# Reading a minibinder interface on a carrier domain

Target sequence: MSKQTPEAIQEWIIDQICELTDLEASEIHPEEPFASYGLDSMSTVTLVGDLEEWLGLRLAATLLWDYPTIDALSVYLAELSAD

Starting binder sequence: SKRREKNEKYLKRKLRELIEFIEEEEEEGEDEEAYEYIEREIDFLIDALIQLFKKNPKIDKILELFKKNLKFQSLKEYKEVIEILKEILKKIEQ

Predicted starting complex, target first:
Amino acid sequence: MSKQTPEAIQEWIIDQICELTDLEASEIHPEEPFASYGLDSMSTVTLVGDLEEWLGLRLAATLLWDYPTIDALSVYLAELSAD
Amino acid sequence: SKRREKNEKYLKRKLRELIEFIEEEEEEGEDEEAYEYIEREIDFLIDALIQLFKKNPKIDKILELFKKNLKFQSLKEYKEVIEILKEILKKIEQ
Repeated sequence: MSKQTPEAIQEWIIDQICELTDLEASEIHPEEPFASYGLDSMSTVTLVGDLEEWLGLRLAATLLWDYPTIDALSVYLAELSAD
Repeated sequence: SKRREKNEKYLKRKLRELIEFIEEEEEEGEDEEAYEYIEREIDFLIDALIQLFKKNPKIDKILELFKKNLKFQSLKEYKEVIEILKEILKKIEQ
């Protein structure tokens, strides 16, 4: 499993959202809901699947519903990867 | 494409994992939290599969039909849900 800090996970997610959308990093605010960026189901699959691969975890497909902001998700994933 | 293949592999694996989870819940008895998780996962996975197979009208029509038949108020029949999900998995693995 890849142990990461919340800050590292946050930066990684921001970069992925920039690749999945036309947004710049400066337009991505970690406290905003993922829904505000217009991610469709396949972009969500891509993001969660890439998180699984990077962190060596198994993550629910609906992860973003439980942790709907980059801040919340990053903290959760950091705690999960620490074990 | 490689991205599409990666996403397809991911969705197939998640569907298989969900089937296994439901089979375990059927054997161990049902609780409300498991029921809500299952309903939420089915909704998402089916929608994602419909989007992925949008240009394959045979699979697209089958998935839309299964989505209508997987009304979540009737998830008390886990065996029927398991059977439907297994049929979906079989069709997309062809």

The target is a carrier domain-containing protein from Bacillales, and the binder is a helical miniprotein of 94 residues. The site spans the target's helical stretch from S41 to E53, the neighbouring D40, the loop from R58 to T62, and W65 and D66 just beyond. Binder helix 1 runs past target T46, D50, E52 and R58, while helix 2 reaches from target M42 to D66.

All structures and binding outcomes here come from computation, and none has been measured. Each mutant is made from the incumbent, the best design so far, and compared with it. Mutations are always in the binder, and target residues are marked as such.

## Helix 2 and the polar face of helix 1

Problem: Does I50G leave the binder's predicted affinity intact?

Solution: Yes, predicted affinity is intact. Neither isoleucine nor glycine at this helix 2 position keeps steady contact with the target, which probably explains the tolerance. Nearby, binder D47 gains a hydrogen bond to target S41, with no evident benefit. The starting design remains the incumbent.

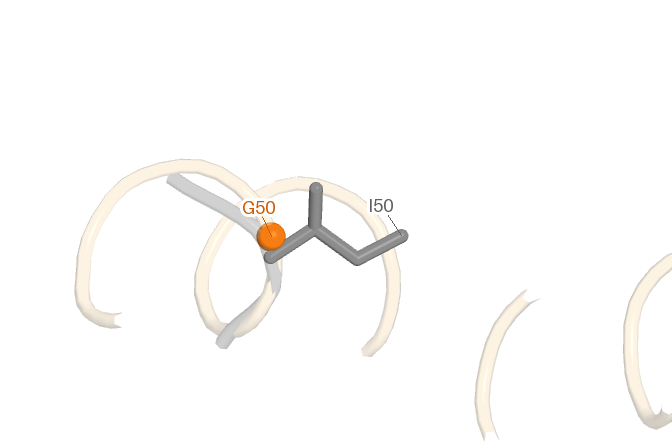
I50G, with no target residue near enough to draw; close-ups show the old side chain in gray, the new one in orange and target residues in blue. Throughout, dashed lines are the polar contacts of just the one model drawn; the text follows the consensus of the predictions, so the two can differ.

Problem: Does the E17Q mutant show enhanced predicted affinity over the incumbent?

Solution: No, it is diminished, and the mutation is dropped. E17, on helix 1, forms a salt bridge with target R58, whereas the mutant cannot be placed on the target with confidence. Glutamine has nearly the shape of glutamate without its charge, so the charge is probably what matters.

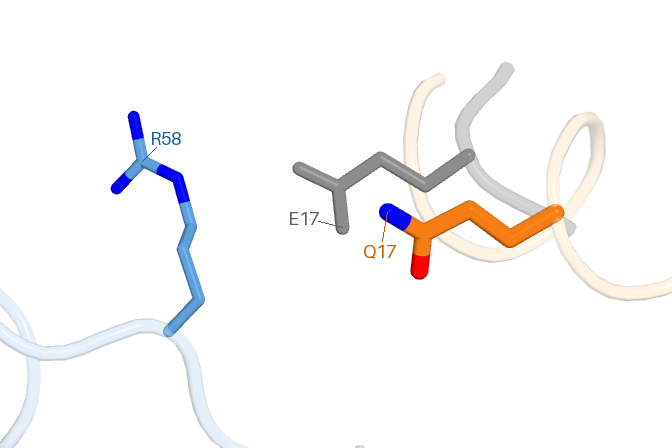
E17Q beside target R58.

Problem: Comment on whether R13N favours or disfavours predicted binding.

Solution: It does neither, so R13 stays. This helix 1 arginine makes a salt bridge with target E52 but also lies against the like-charged target R58. Asparagine gives up attraction and repulsion together, which may roughly cancel. Binder Y10 also gains packing on target A61 and a hydrogen bond to the backbone of target L59.

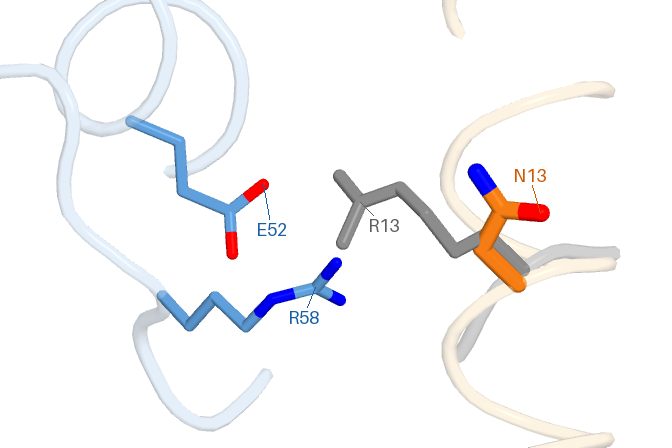
R13N with target E52 and R58.

Problem: Does the pairing of R3Q and L52F leave predicted affinity intact?

Solution: Predicted affinity actually increases, and this mutant becomes the incumbent. On helix 1, R3 packs on target T46 and pairs with target D50, while Q3 only grazes that threonine. On helix 2, F52 rests on target M42 as leucine does. Binder L45 now meets target A61, and binder Q51 bonds to the backbone of target S41. An aromatic ring may cover the methionine better, but neither mutation is tested alone.

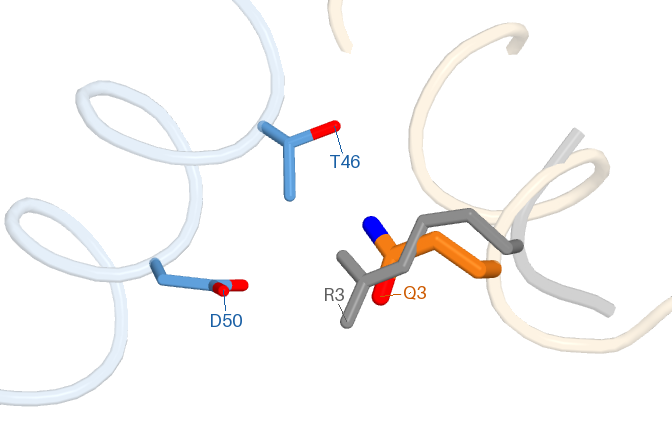
R3Q with target T46 and D50.

## Helix 2 at target T62 and W65

Problem: Is the R40L mutant expected to bind more tightly than the incumbent?

Solution: No, it is expected to bind more weakly, and R40 is retained. In the incumbent, this arginine packs on target T62 and W65, hydrogen-bonds to the threonine and forms a salt bridge with target D66. Leucine merely brushes target T62, and binder E41 and F44 lose their hold on that residue too. A long side chain with a polar tip seems to help seat this part of the helix.

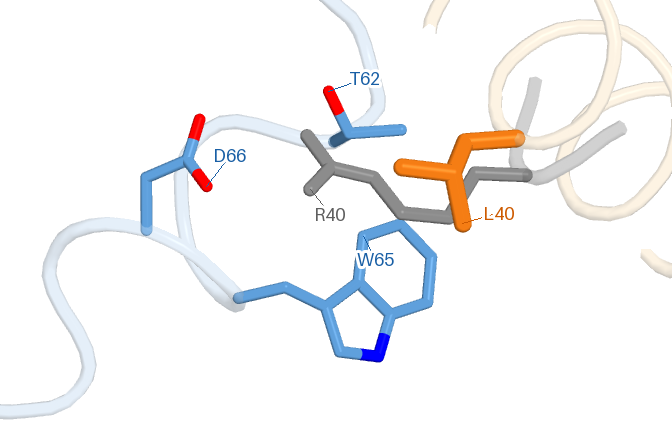
R40L with target T62, W65 and D66.

Problem: Comment on whether R40Y together with A48G favours or disfavours modelled binding.

Solution: The pair strongly disfavours modelled binding and is discarded. No reliable bound structure emerges. Tyrosine cannot reproduce the salt bridge from R40 to target D66. Glycine removes the methyl group with which A48 lightly touches target S41, M42 and V45, and it may loosen helix 2. Either change could be responsible.

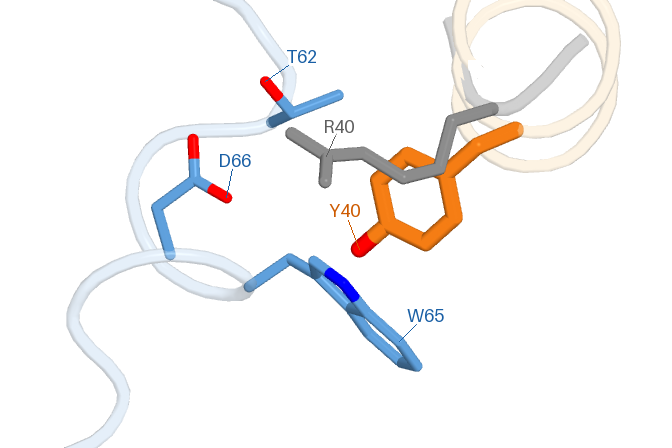
R40Y with target T62, W65 and D66.

## The patch around target M42 and the adjoining loop

Problem: Does N7M preserve the binder's predicted affinity?

Solution: No, predicted affinity drops, so N7 stays. This helix 1 asparagine packs on target M42 and V45 and hydrogen-bonds to target T46. Methionine keeps only the contact with target M42. Binder L11 also slips off that residue, and binder K6 loses its salt bridge to target E53. The position appears to suit a short polar group that can bond to the threonine hydroxyl.

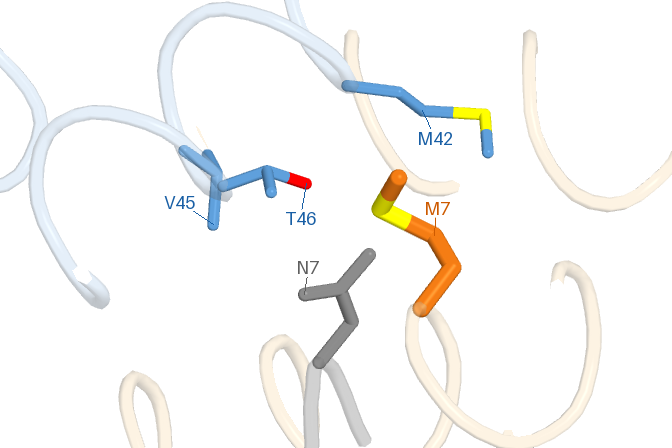
N7M with target M42, V45 and T46.

Problem: Does the mutant carrying L11W, K14R and E41W show enhanced predicted affinity?

Solution: No, it is greatly diminished, and the incumbent stands. On helix 1, L11 packs on target M42 and V45, while K14 pairs with target E52 and bonds to the backbone of target L59. On helix 2, E41 hydrogen-bonds to target A61 and T62. All the replacements are larger, so crowding is plausible, but the mutant's placement is too uncertain to show it and no single mutation can be blamed.

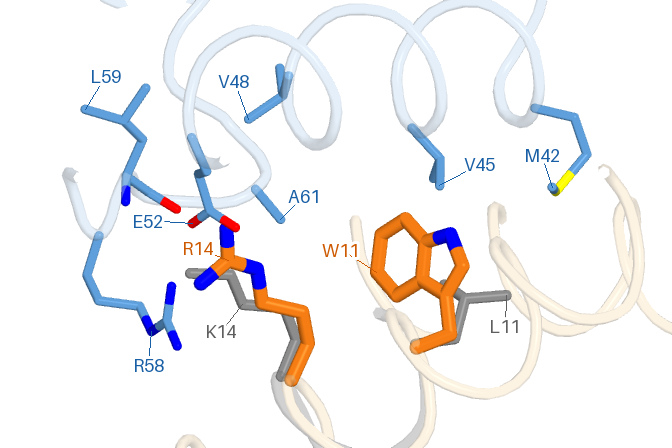
K14R and L11W, with the mutant laid onto the earlier design's pose, near target M42, V45, E52, L59 and A61.

Problem: Comment on whether N7D favours or disfavours predicted binding.

Solution: It favours predicted binding, and D7 joins the incumbent. Aspartate keeps the packing on target M42 and the hydrogen bond to target T46, though it no longer touches target V45. Binder Y10 shifts from that valine towards target T46 and D50, hydrogen-bonding to the latter, while binder K6 loses target E53. A carboxylate may accept the threonine's hydrogen bond more strongly than an amide, which also fits the poor showing of methionine.

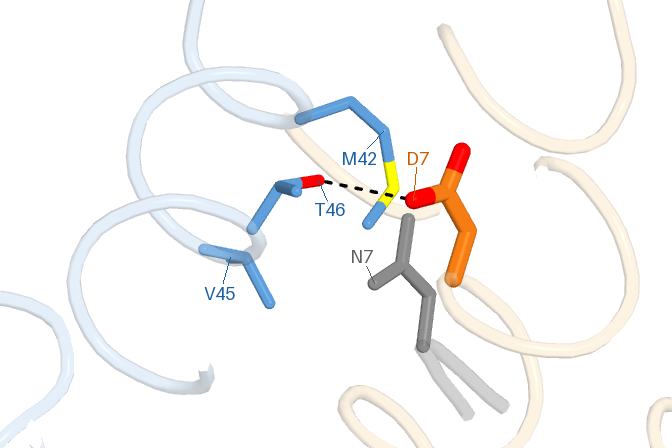
N7D with target M42, V45 and T46.

Problem: Does F52Y leave computed affinity intact?

Solution: Yes, computed affinity is about the same, and F52 is kept. Both rings pack on target M42. The added hydroxyl finds no partner on the target, so the hydrophobic ring probably does the work in either case.

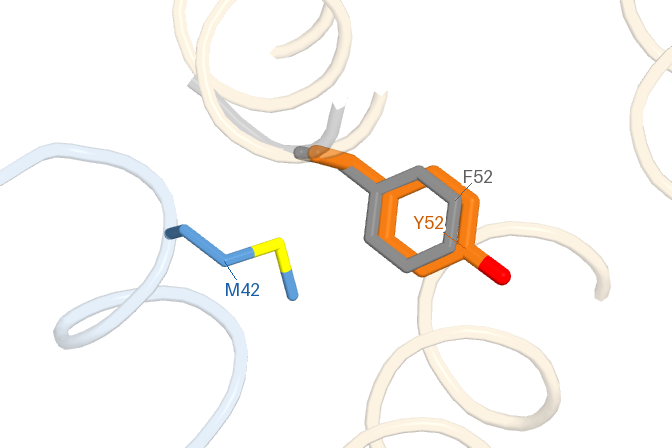
F52Y against target M42.

Problem: Does the F44T mutant show enhanced predicted affinity over the incumbent?

Solution: No, it is comparable, and F44 stays. From helix 2, the phenylalanine spreads over target S41, T44, V45, A61, T62 and W65, whereas threonine reaches only target A61. Binder K14 also loses target A61, and binder R40 loses target T62. The contacts do not explain why so much packing can go at so little cost.

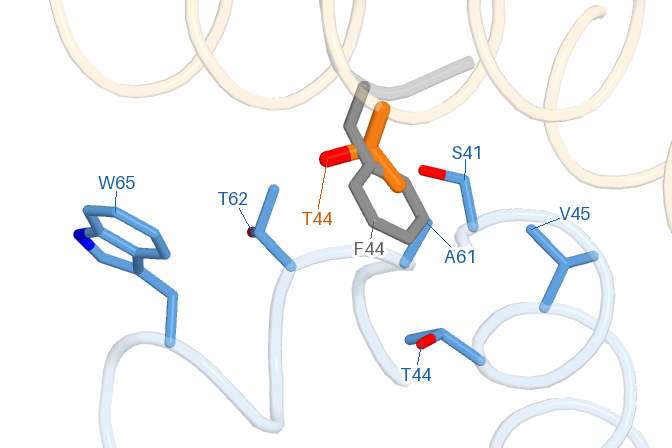
F44T with target S41, T44, V45, A61, T62 and W65.

## Helix 3 and the interface helices

Problem: Comment on whether K58E favours or disfavours modelled binding.

Solution: It favours modelled binding and is carried forward. Binder position 58 lies on helix 3 and has no lasting target contact with either charge. Elsewhere, binder E41 gains packing on target T62 and binder F44 loses it on target V45. These shifts offer no clear explanation, and the effect is presumably indirect.

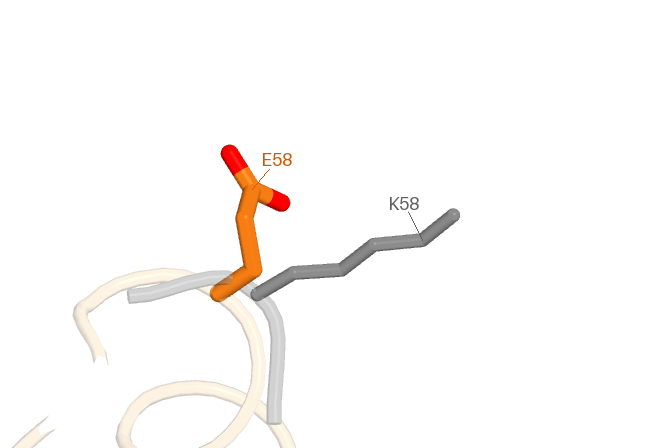
K58E, with no target residue close enough to be drawn.

Problem: Does the combination of Q3L, R13A and F44H leave predicted affinity intact?

Solution: No, predicted affinity drops sharply, and the mutant is set aside with no dependable bound structure. In the incumbent, Q3 just grazes target T46. R13 now forms salt bridges with target E52 and E53 and bonds to the backbone of target G49, none of which an alanine side chain can do. Histidine puts a polar ring where F44 covers the surface from target S41 to W65. Positions 13 and 44 each tolerate a different substitution in earlier designs, so the cause remains open.

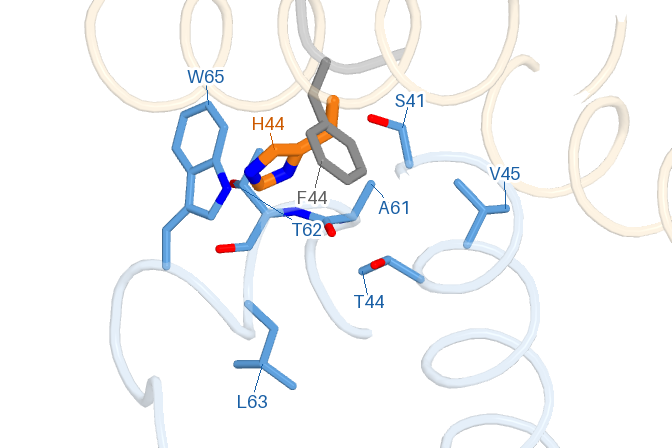
F44H, with the mutant laid onto the earlier design's pose, near target S41, T44, V45, A61, T62 and W65.

## The target surface from E52 to D66

Problem: Is the K14N mutant predicted to bind more tightly than the incumbent?

Solution: No, it is predicted to bind far more weakly, and K14 stays. The lysine pairs with target E52, bonds to the backbone of target L59 and packs on target A61. The shorter, neutral asparagine only skims target V45 and A61. Binder Y37 and R40 also lose target A60 and T62, respectively. In this design, the loss probably reflects a grip on the loop that nothing replaces.

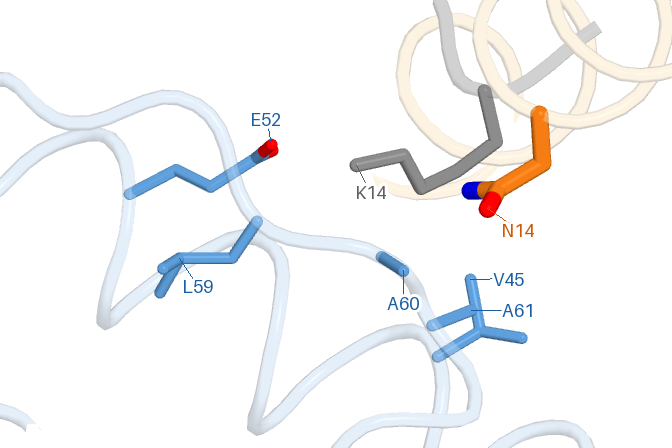
K14N with target V45, E52, L59, A60 and A61.

Problem: Comment on whether Q3L together with R40N favours or disfavours predicted binding.

Solution: The pair strongly disfavours predicted binding and is not kept. Its position on the target is unresolved. Leucine replaces a glutamine that hardly meets target T46, while asparagine lacks the reach and charge with which R40 engages target T62, W65 and D66. The R40L result makes position 40 a reasonable suspect, but Q3L is never tested alone and may contribute.

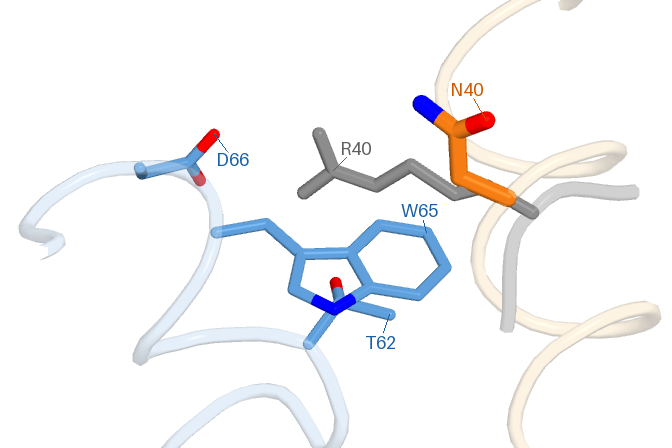
R40N with target T62, W65 and D66.

Problem: Does the combination of K2R, K14N and E64K leave predicted affinity intact?

Solution: Predicted affinity actually increases, and this mutant becomes the incumbent. N14 again lacks the lysine's salt bridge, but here it packs on target A61 and hydrogen-bonds to its backbone. R2, on helix 1, brushes target E53, where K2 has no steady contact. Position 64, on helix 3, has none before or after. Binder Q3 gains a hydrogen bond to target D50 and binder K6 regains target E53, while binder Y10 leaves target T46 and D50. Since K14N alone does so badly, its companions apparently change the setting in which it acts, though their shares cannot be separated.

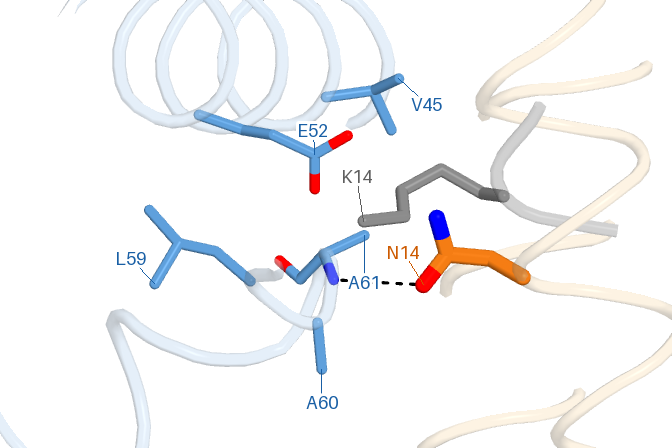
K14N, in the mutant that also carries K2R and E64K, with target V45, E52, L59, A60 and A61.

Problem: Does the mutant with E41D, I46V and F66Y show enhanced predicted affinity?

Solution: No, it is comparable, and the incumbent is unchanged. E41 packs on target T62 and W65, while the shorter aspartate reaches only the threonine. Binder Y37 loses its contacts with both. Binder positions 46 and 66, on helices 2 and 3, make no steady target contact in either design. These conservative changes seem to be tolerated as a set.

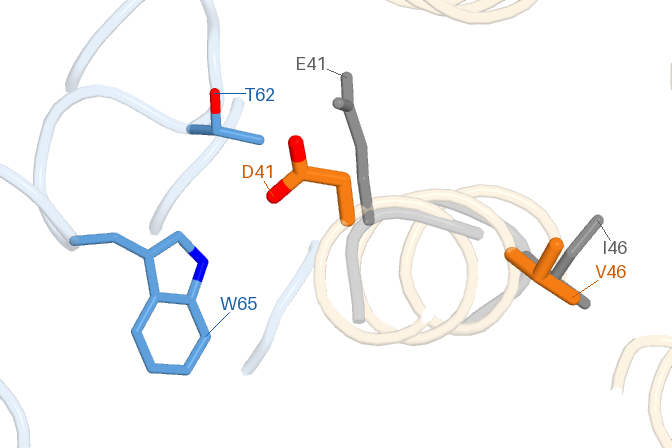
E41D and I46V, with target T62 and W65.

## The whole interface

The best design overall carries K2R, R3Q, N7D, K14N, L52F, K58E and E64K. It is predicted to bind far better than the starting design, and its interface is modelled with confidence.

Final binder sequence: SRQREKDEKYLKRNLRELIEFIEEEEEEGEDEEAYEYIEREIDFLIDALIQFFKKNPEIDKILKLFKKNLKFQSLKEYKEVIEILKEILKKIEQ

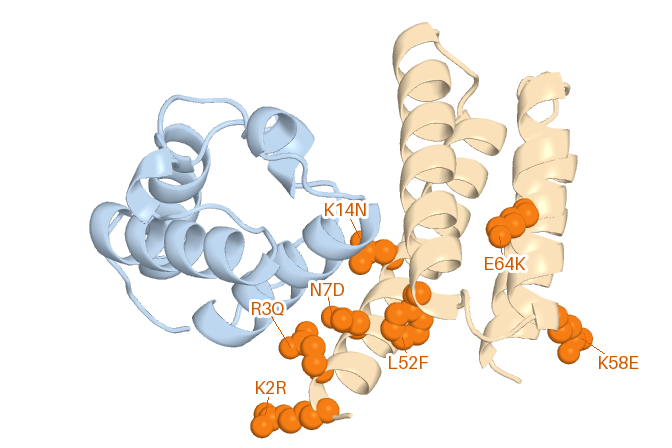
The final complex, with the target in pale blue, the binder in pale orange and the side chains that differ from the start as orange spheres.

The predictions favour a binder that covers the target's hydrophobic M42 and V45 and surrounds them with well-matched polar contacts. Binder L11, A48, Q51 and an aromatic residue at 52 gather around the methionine. Binder Y10 and F44 span the surface from the valine to the loop, although threonine is tolerated at 44.

On helix 1, the clearest preferences are for a short hydrogen-bond acceptor at 7, ideally aspartate, facing target T46, and a negative charge at 17 facing target R58. Binder Q3, K6 and R13 meet the target's acidic D50, E53 and E52, though the arginine proves replaceable. Position 14 seems to need a hydrogen bond to the loop backbone, supplied by lysine or, alongside K2R and E64K, by asparagine. On helix 2, arginine is favoured at 40, even though it keeps only its packing on target W65 in the final model. Binder Y37 and E41 join it at this end, meeting target T62 and W65.

The predictions argue against methionine at 7, neutralising 17, leucine at 40 and K14N on its own. Enlarging 11, 14 and 41 together also fares badly, as do the combinations containing Q3L or pairing R40Y with A48G.